A lone tryptophan lay in a helix of the target, a Mos1 transposase HTH domain-containing protein from Endopterygota, in a site rich in charged side chains. Variants of an antibody Fv directed at this site were compared step by step, each against the best design so far, termed the parent. All structures and outcomes were computed, so they describe predicted interface quality and were never tested by experiment.

Target sequence: MDKNVEQRHCLKFCVLSEISCAEARKMLQKAYGPATISKTRAYEWYKAFKDGREIVDDLHRSGLN

Starting Fv: VH: EVQLVQSGAEVKKPGASVKVSCKASGYTYTEYFTHWVRQAPGQGLEWIGGIRLEFGHIVYRRKFQGRVTMTADTSTSTVYMELSSLRSEDTAVYYCARGDTVRGIDVWGQGTLVTVSS VL: DVQVTQSPSSLSASVGDRVTITCRSSQSVDDDDDFYTISWYLHKPGKAPQLLIYEESNRFSGVPDRFSGSGSGTDFTLTISSLQPEDFATYYCMQQGVFTATFGQGTKVEIK

Structure prediction before any mutation:
């Protein structure tokens, strides 16, 4: 599992555990250092999971049109 | 160099549709939100909606829901906006633009004038 | 829907004046769980809009330091410390969520 997908699972866990995205980002920075997901992508994934998204993989090709 | 190049000006009759293209270059456009924004003569900027390809998200402002369709062709890095059932009030310059959730809209296309007249 | 209101709708000013434009959003940027932000744009006729300020107070690359942004919660301000001839334009604030955006109605800054 690549590190980006790992971090998406972590963000989903944080949503389910009612841990804020700000706190989740602090924990990801400690765990992943230079490989940490960007602020933008962290909030995008956090929001998507909070709004009910279940799938952690990139689906942009299959979801277009 | 990061660029958005739009298709040329269009003249349409009421009731027709228009499809404006926006070709992205110099960046991985699937990683950004592509906005569509218009400005009618004498009016302010109006957000129409946008597409976030990596998430499969397409969002339309409620005012345009049912008349607007946004699509993308990943093989050509091109985003499209189609507006149907055109009215004279839809006469405007239409912009595509690249956005980042944190840093706002930093790159704009050159604009496409759409004129709707009988 | 998020509502964004600018004040004033227009103003007249002279070169060298200090100009202040306010922006009020119905959605606070202080939400811990959702990300909301305010950015400011300059728009001249016949040109695409230009980003001035992002994330409430950060100047975009190449923007002169006479432009500054401030504010928090629901209330935000763009300040031009000393108006220059090239600054006569319409200014927009924009509030965005992760997948949404709303422009204010604009503030036209005209020469007195």

Residues were numbered sequentially along each chain. At the start, heavy-chain CDR-H2 covered the tryptophan, target Trp45, while CDR-H3 and the light-chain loops met the target between Lys39 and Lys50.

The first step, heavy-chain Phe55Lys, replaced a ring that rested on target Glu44, Trp45 and Ala48, in a residue that also made a backbone hydrogen bond with target Arg53. The result was a predicted loss. The variant could not be placed reliably on the target, perhaps because a charged group suited this ring-binding patch poorly.

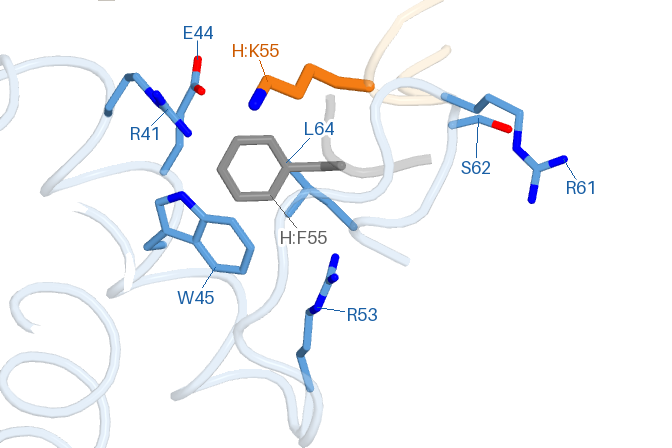
Heavy-chain Phe55Lys is shown near target Glu44, Trp45 and Arg53, with the old side chain gray, the new one orange and target residues blue. These views use one predicted model apiece and draw its polar contacts as dashes; some don't hold up in repeat predictions, and the text doesn't count them.

The second step combined heavy-chain Ile58Phe + light-chain Phe35Tyr. The isoleucine had no stable partner, and the phenylalanine lay against target Lys39 and Tyr43. A predicted gain made this variant the parent. Heavy-chain Phe58 reached target Asn65, while light-chain Tyr35 kept the existing contacts. Either the added packing or the hydroxyl may have helped, but their effects were not separated.

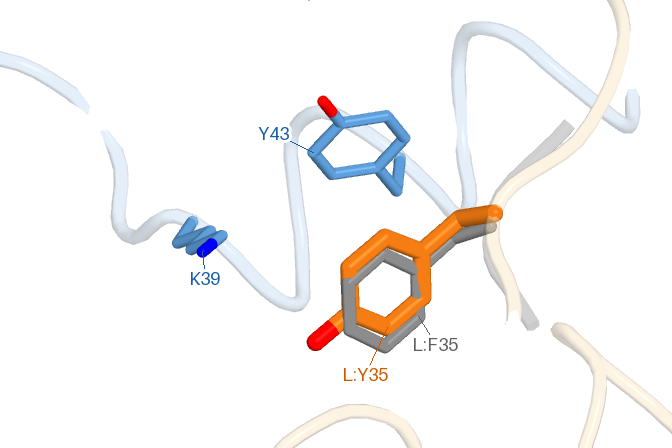
Light-chain Phe35Tyr is shown beside target Lys39 and Tyr43.

Heavy-chain Leu53Pro altered a CDR-H2 residue that only grazed target Leu59 and Arg61. It brought a predicted loss. Proline held no lasting contact, and its rigid backbone may have distorted the loop.

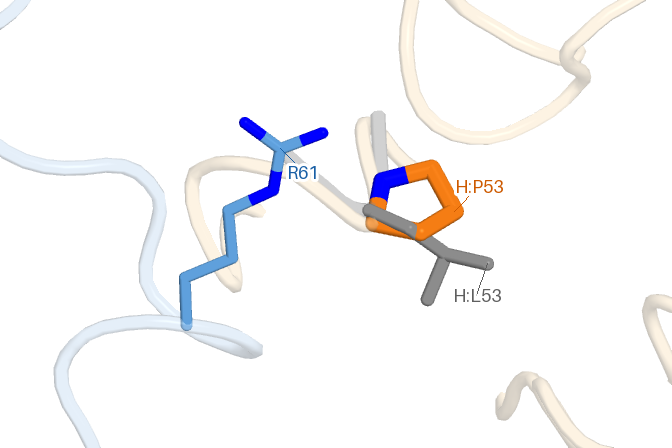
Heavy-chain Leu53Pro is shown with target Arg61.

In the same loop, heavy-chain His57Lys replaced a histidine with no consistent target contact. This step gave a predicted gain and was carried forward. The lysine formed a salt bridge with target Asp51, which apparently outweighed the loss of a backbone hydrogen bond between heavy-chain Glu54 and target Leu59.

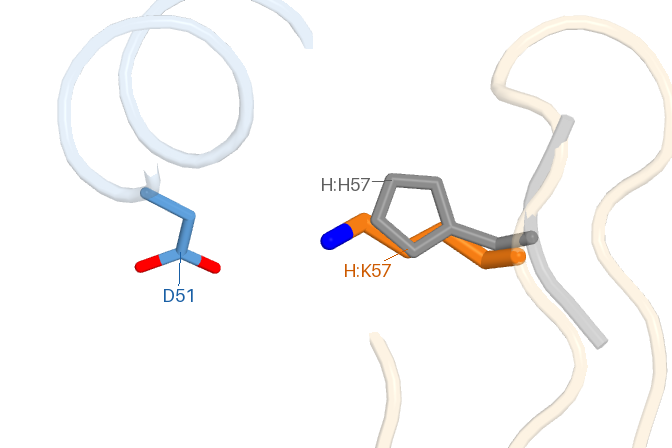
Heavy-chain His57Lys is shown with target Asp51.

Heavy-chain Phe55Ile exchanged the ring on target Glu44, Trp45 and Ala48 for a branched aliphatic group. The prediction was essentially unchanged, and the parent was kept. Isoleucine packed against target Glu44, Trp45 and Arg53, with a backbone hydrogen bond to the last. New contacts elsewhere, including a salt bridge from heavy-chain Glu31 to target Arg41, may have compensated for the missing ring.

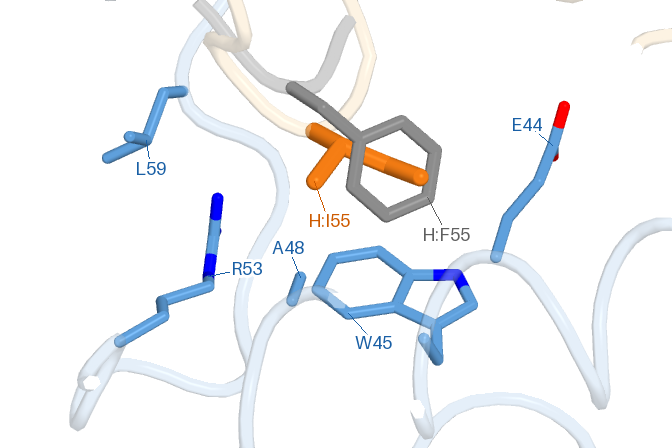
Heavy-chain Phe55Ile is shown among target Glu44, Trp45, Ala48 and Arg53.

In CDR-L3, light-chain Val98Thr placed a hydroxyl where valine had touched target Tyr43, Glu44 and Lys47. Neither gain nor loss was predicted, so valine stayed. The similarly shaped threonine gave up only Tyr43, possibly offset by a new hydrogen bond from light-chain Tyr35 to target Lys39.

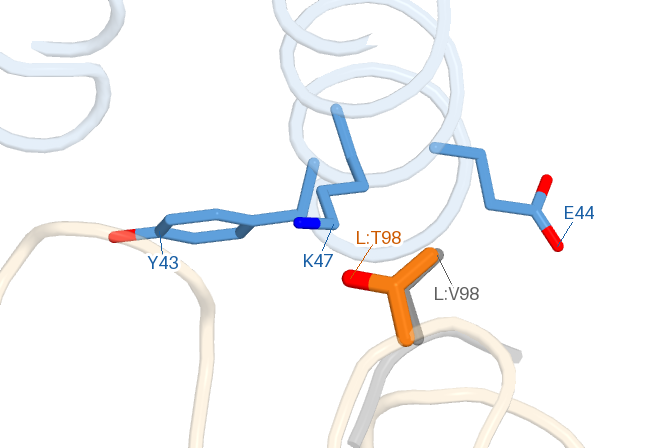
Light-chain Val98Thr is shown against target Tyr43, Glu44 and Lys47.

The seventh step was heavy-chain Lys57Gly + light-chain Asp32Tyr. The lysine had paired with target Asp51, and the aspartate had shared a backbone hydrogen bond with target Cys21. Together they produced a predicted loss. Glycine had no stable contact, and tyrosine leaned on target Ser20. The broken salt bridge was a plausible cause, although the tyrosine could also have contributed.

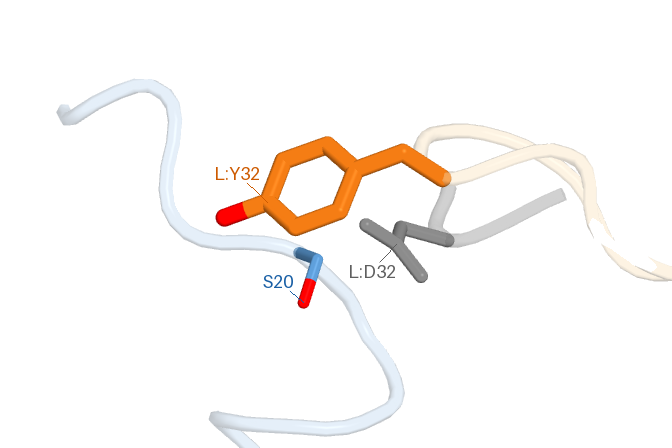
Light-chain Asp32Tyr is shown beside target Ser20.

Heavy-chain Val102Gln changed a CDR-H3 residue that sat against target Lys39 and Thr40. The variant showed a predicted gain and became the parent. Glutamine merely brushed Thr40, but light-chain Tyr35 now packed there, and heavy-chain Phe55 regained its backbone hydrogen bond with target Arg53. Meanwhile, heavy-chain Asp100 released target Thr40, and light-chain Glu55 lost its salt bridge with target Lys39. This mixed exchange did not clearly explain the gain.

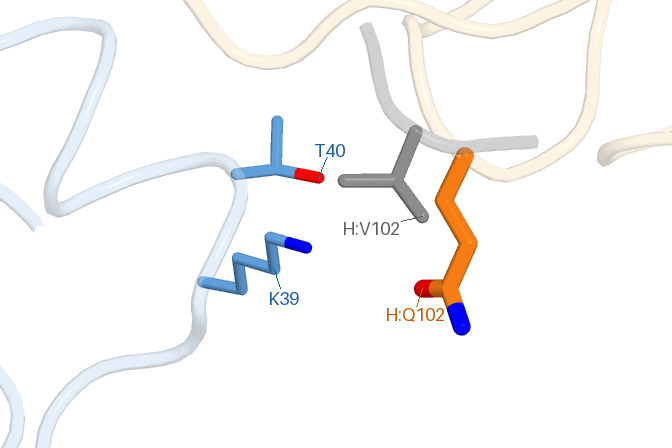
Heavy-chain Val102Gln is shown with target Lys39 and Thr40.

Heavy-chain Lys57His returned histidine to the position that bridged to target Asp51. A large predicted loss followed. Histidine made only glancing contact with target Ala48, and light-chain Asp32 gained a backbone hydrogen bond with target Ala22. Being shorter and mostly neutral, histidine probably could not replace the lysine's ion pair.

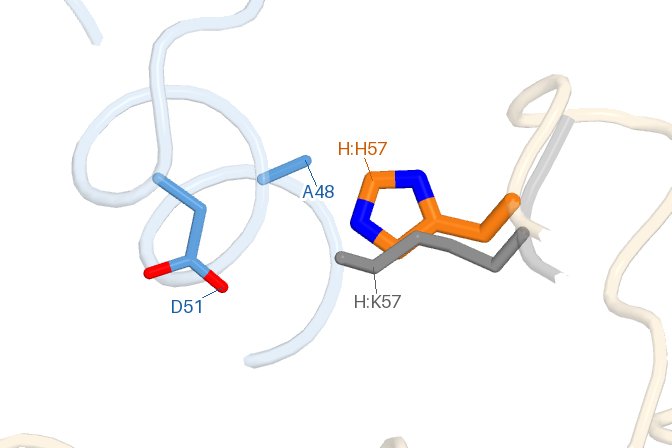
Heavy-chain Lys57His is shown near target Ala48 and Asp51.

Heavy-chain Glu54Tyr removed a carboxylate that paired with target Arg41 but also lay near the like charge of target Asp58. The predicted loss was large. Tyrosine packed against target Arg41, Trp45 and Asp58 and hydrogen-bonded to Asp58, suggesting that charge pairing with the arginine mattered more than broader contact.

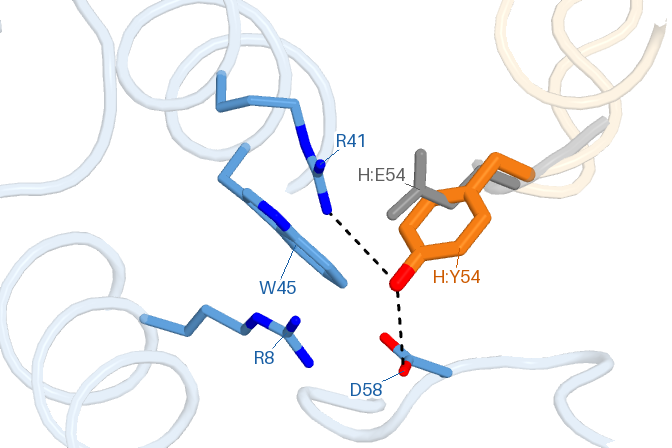
Heavy-chain Glu54Tyr is shown among target Arg8, Arg41, Trp45 and Asp58.

Light-chain Tyr35Asn shortened a CDR-L1 side chain that spanned target Lys39, Thr40 and Tyr43. This led to a predicted loss. Asparagine reached only Tyr43, and new contacts elsewhere, including those of heavy-chain Gln102 with target Thr40, seemingly did not make up for the ring.

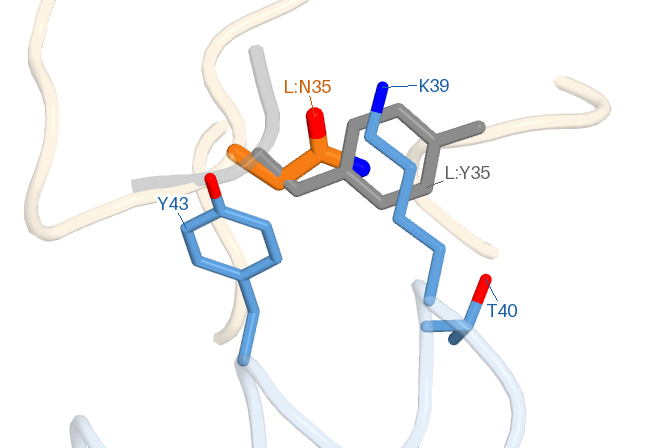
Light-chain Tyr35Asn is shown with target Lys39, Thr40 and Tyr43.

Light-chain Tyr35Leu put an aliphatic group in place of the ring on those same three residues. A loss was again predicted. Leucine touched all three, so the identity of the partners did not account for the result; a flat ring or its hydroxyl may have fitted them better.

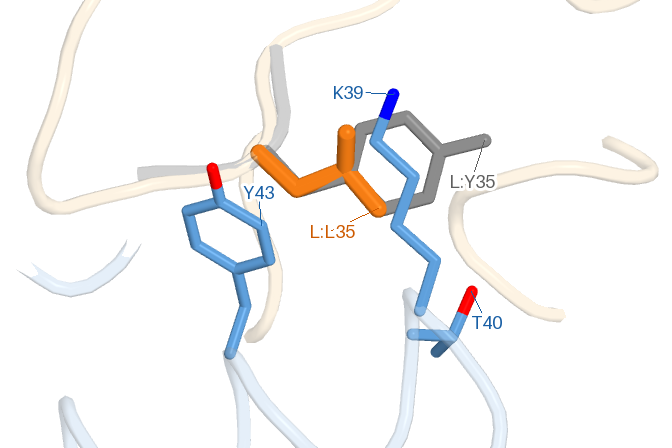
Light-chain Tyr35Leu is shown against target Lys39, Thr40 and Tyr43.

Heavy-chain Phe55Met introduced a flexible side chain where the ring met target Glu44, Trp45 and Ala48. The step ended in a predicted loss. Methionine kept Glu44, Trp45 and the backbone bond with target Arg53 but missed Ala48, and heavy-chain Lys57 lost its salt bridge with target Asp51. These changes probably outweighed additions such as a salt bridge from heavy-chain Glu54 to target Arg8.

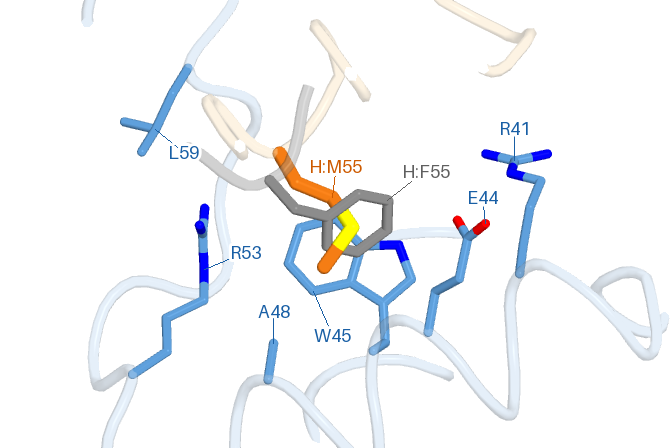
Heavy-chain Phe55Met is shown among target Glu44, Trp45, Ala48 and Arg53.

Heavy-chain Gly56Tyr added bulk where glycine had skimmed target Leu59 and Leu64. The prediction stayed about level, and glycine was retained. Tyrosine settled against Leu59, which suggested that there was room for a ring but little benefit from one.

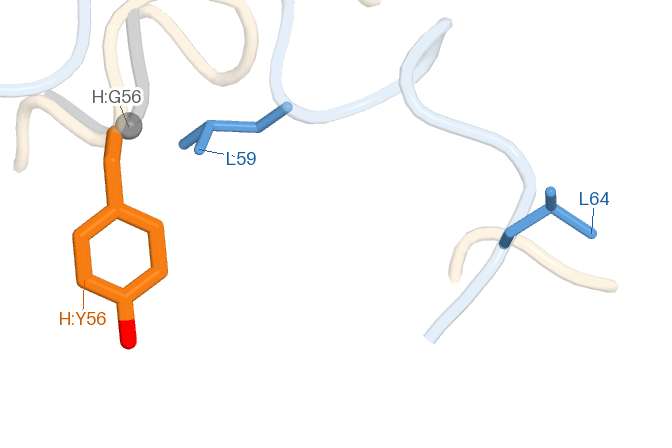
Heavy-chain Gly56Tyr is shown near target Leu59 and Leu64.

Light-chain Tyr35Trp enlarged the ring lying across target Lys39, Thr40 and Tyr43. It registered a predicted loss. Tryptophan kept all three partners and backbone hydrogen bonds appeared elsewhere, so the contacts offered no explanation. With asparagine and leucine, it pointed to a preference for tyrosine's particular shape or hydroxyl.

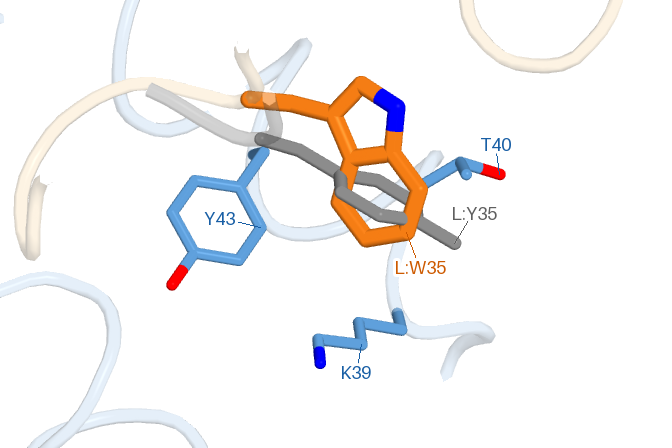
Light-chain Tyr35Trp is shown beside target Lys39, Thr40 and Tyr43.

Heavy-chain Phe55Ile was then made in the parent carrying heavy-chain Gln102, where the ring still lay on target Glu44, Trp45 and Ala48. This time it gave a predicted loss. Like methionine, isoleucine retained Glu44 and Trp45 but not Ala48. The backbone bond with target Arg53, an addition in the fifth step, was already present in this parent and perhaps no longer offered compensation.

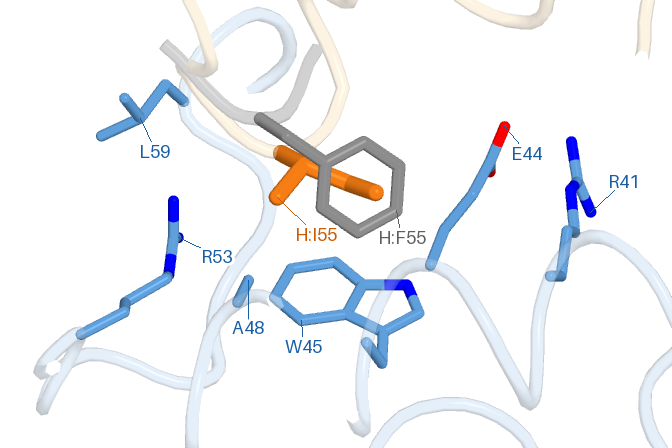
Heavy-chain Phe55Ile is shown with target Glu44, Trp45, Ala48 and Arg53.

Light-chain Val29Ser changed a CDR-L1 residue with no persistent target contact. It yielded a predicted gain and was kept. Serine also stayed clear of the target, but heavy-chain Lys57 now packed against target Asp51, and heavy-chain Glu54 was no longer close to target Asp58. Any effect was presumably indirect.

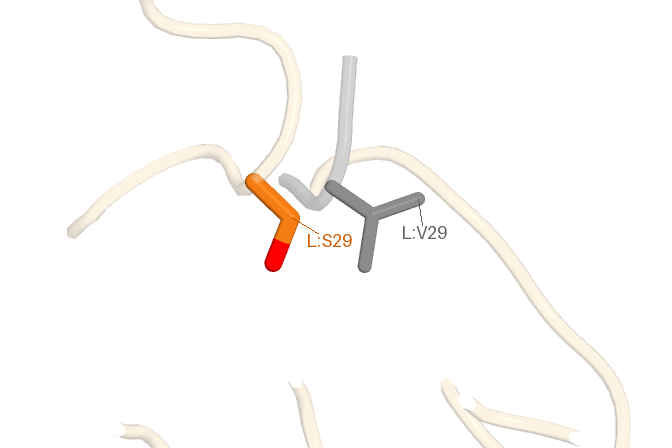
Light-chain Val29Ser is shown with no target residue near enough to draw.

This variant was the best overall, with a confidently modelled interface and a large predicted gain over the start. It carried heavy-chain His57Lys + Ile58Phe + Val102Gln and light-chain Val29Ser + Phe35Tyr.

Final Fv: VH: EVQLVQSGAEVKKPGASVKVSCKASGYTYTEYFTHWVRQAPGQGLEWIGGIRLEFGKFVYRRKFQGRVTMTADTSTSTVYMELSSLRSEDTAVYYCARGDTQRGIDVWGQGTLVTVSS VL: DVQVTQSPSSLSASVGDRVTITCRSSQSSDDDDDYYTISWYLHKPGKAPQLLIYEESNRFSGVPDRFSGSGSGTDFTLTISSLQPEDFATYYCMQQGVFTATFGQGTKVEIK

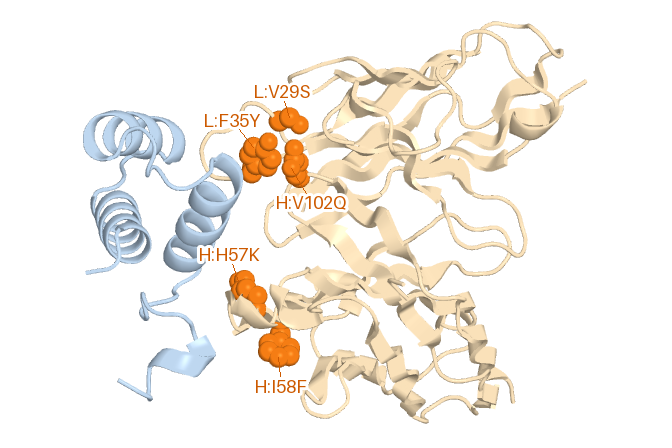
The final complex is shown with the target pale blue, the binder pale orange and side chains that differ from the start as orange spheres.

Overall, the predictions favored a CDR-H2 with an aromatic ring between complementary charges: heavy-chain Phe55 on target Glu44, Trp45 and Ala48, heavy-chain Glu54 paired with target Arg41, and heavy-chain Lys57 paired with target Asp51. They also favored light-chain Tyr35 across target Lys39, Thr40 and Tyr43. Salt bridges from heavy-chain Arg52 to target Glu44 and from light-chain Asp33 to target Lys50 accompanied this core but were never varied. Polar residues were preferred to valine at heavy-chain 102 and light-chain 29 despite little direct contact, while light-chain Thr98 and heavy-chain Tyr56 were merely tolerated. The predictions argued against removing the charge at heavy-chain 54 or 57, placing proline at heavy-chain 53, giving up the ring at heavy-chain 55, or making light-chain Tyr35 smaller or larger, even when new contacts appeared in exchange.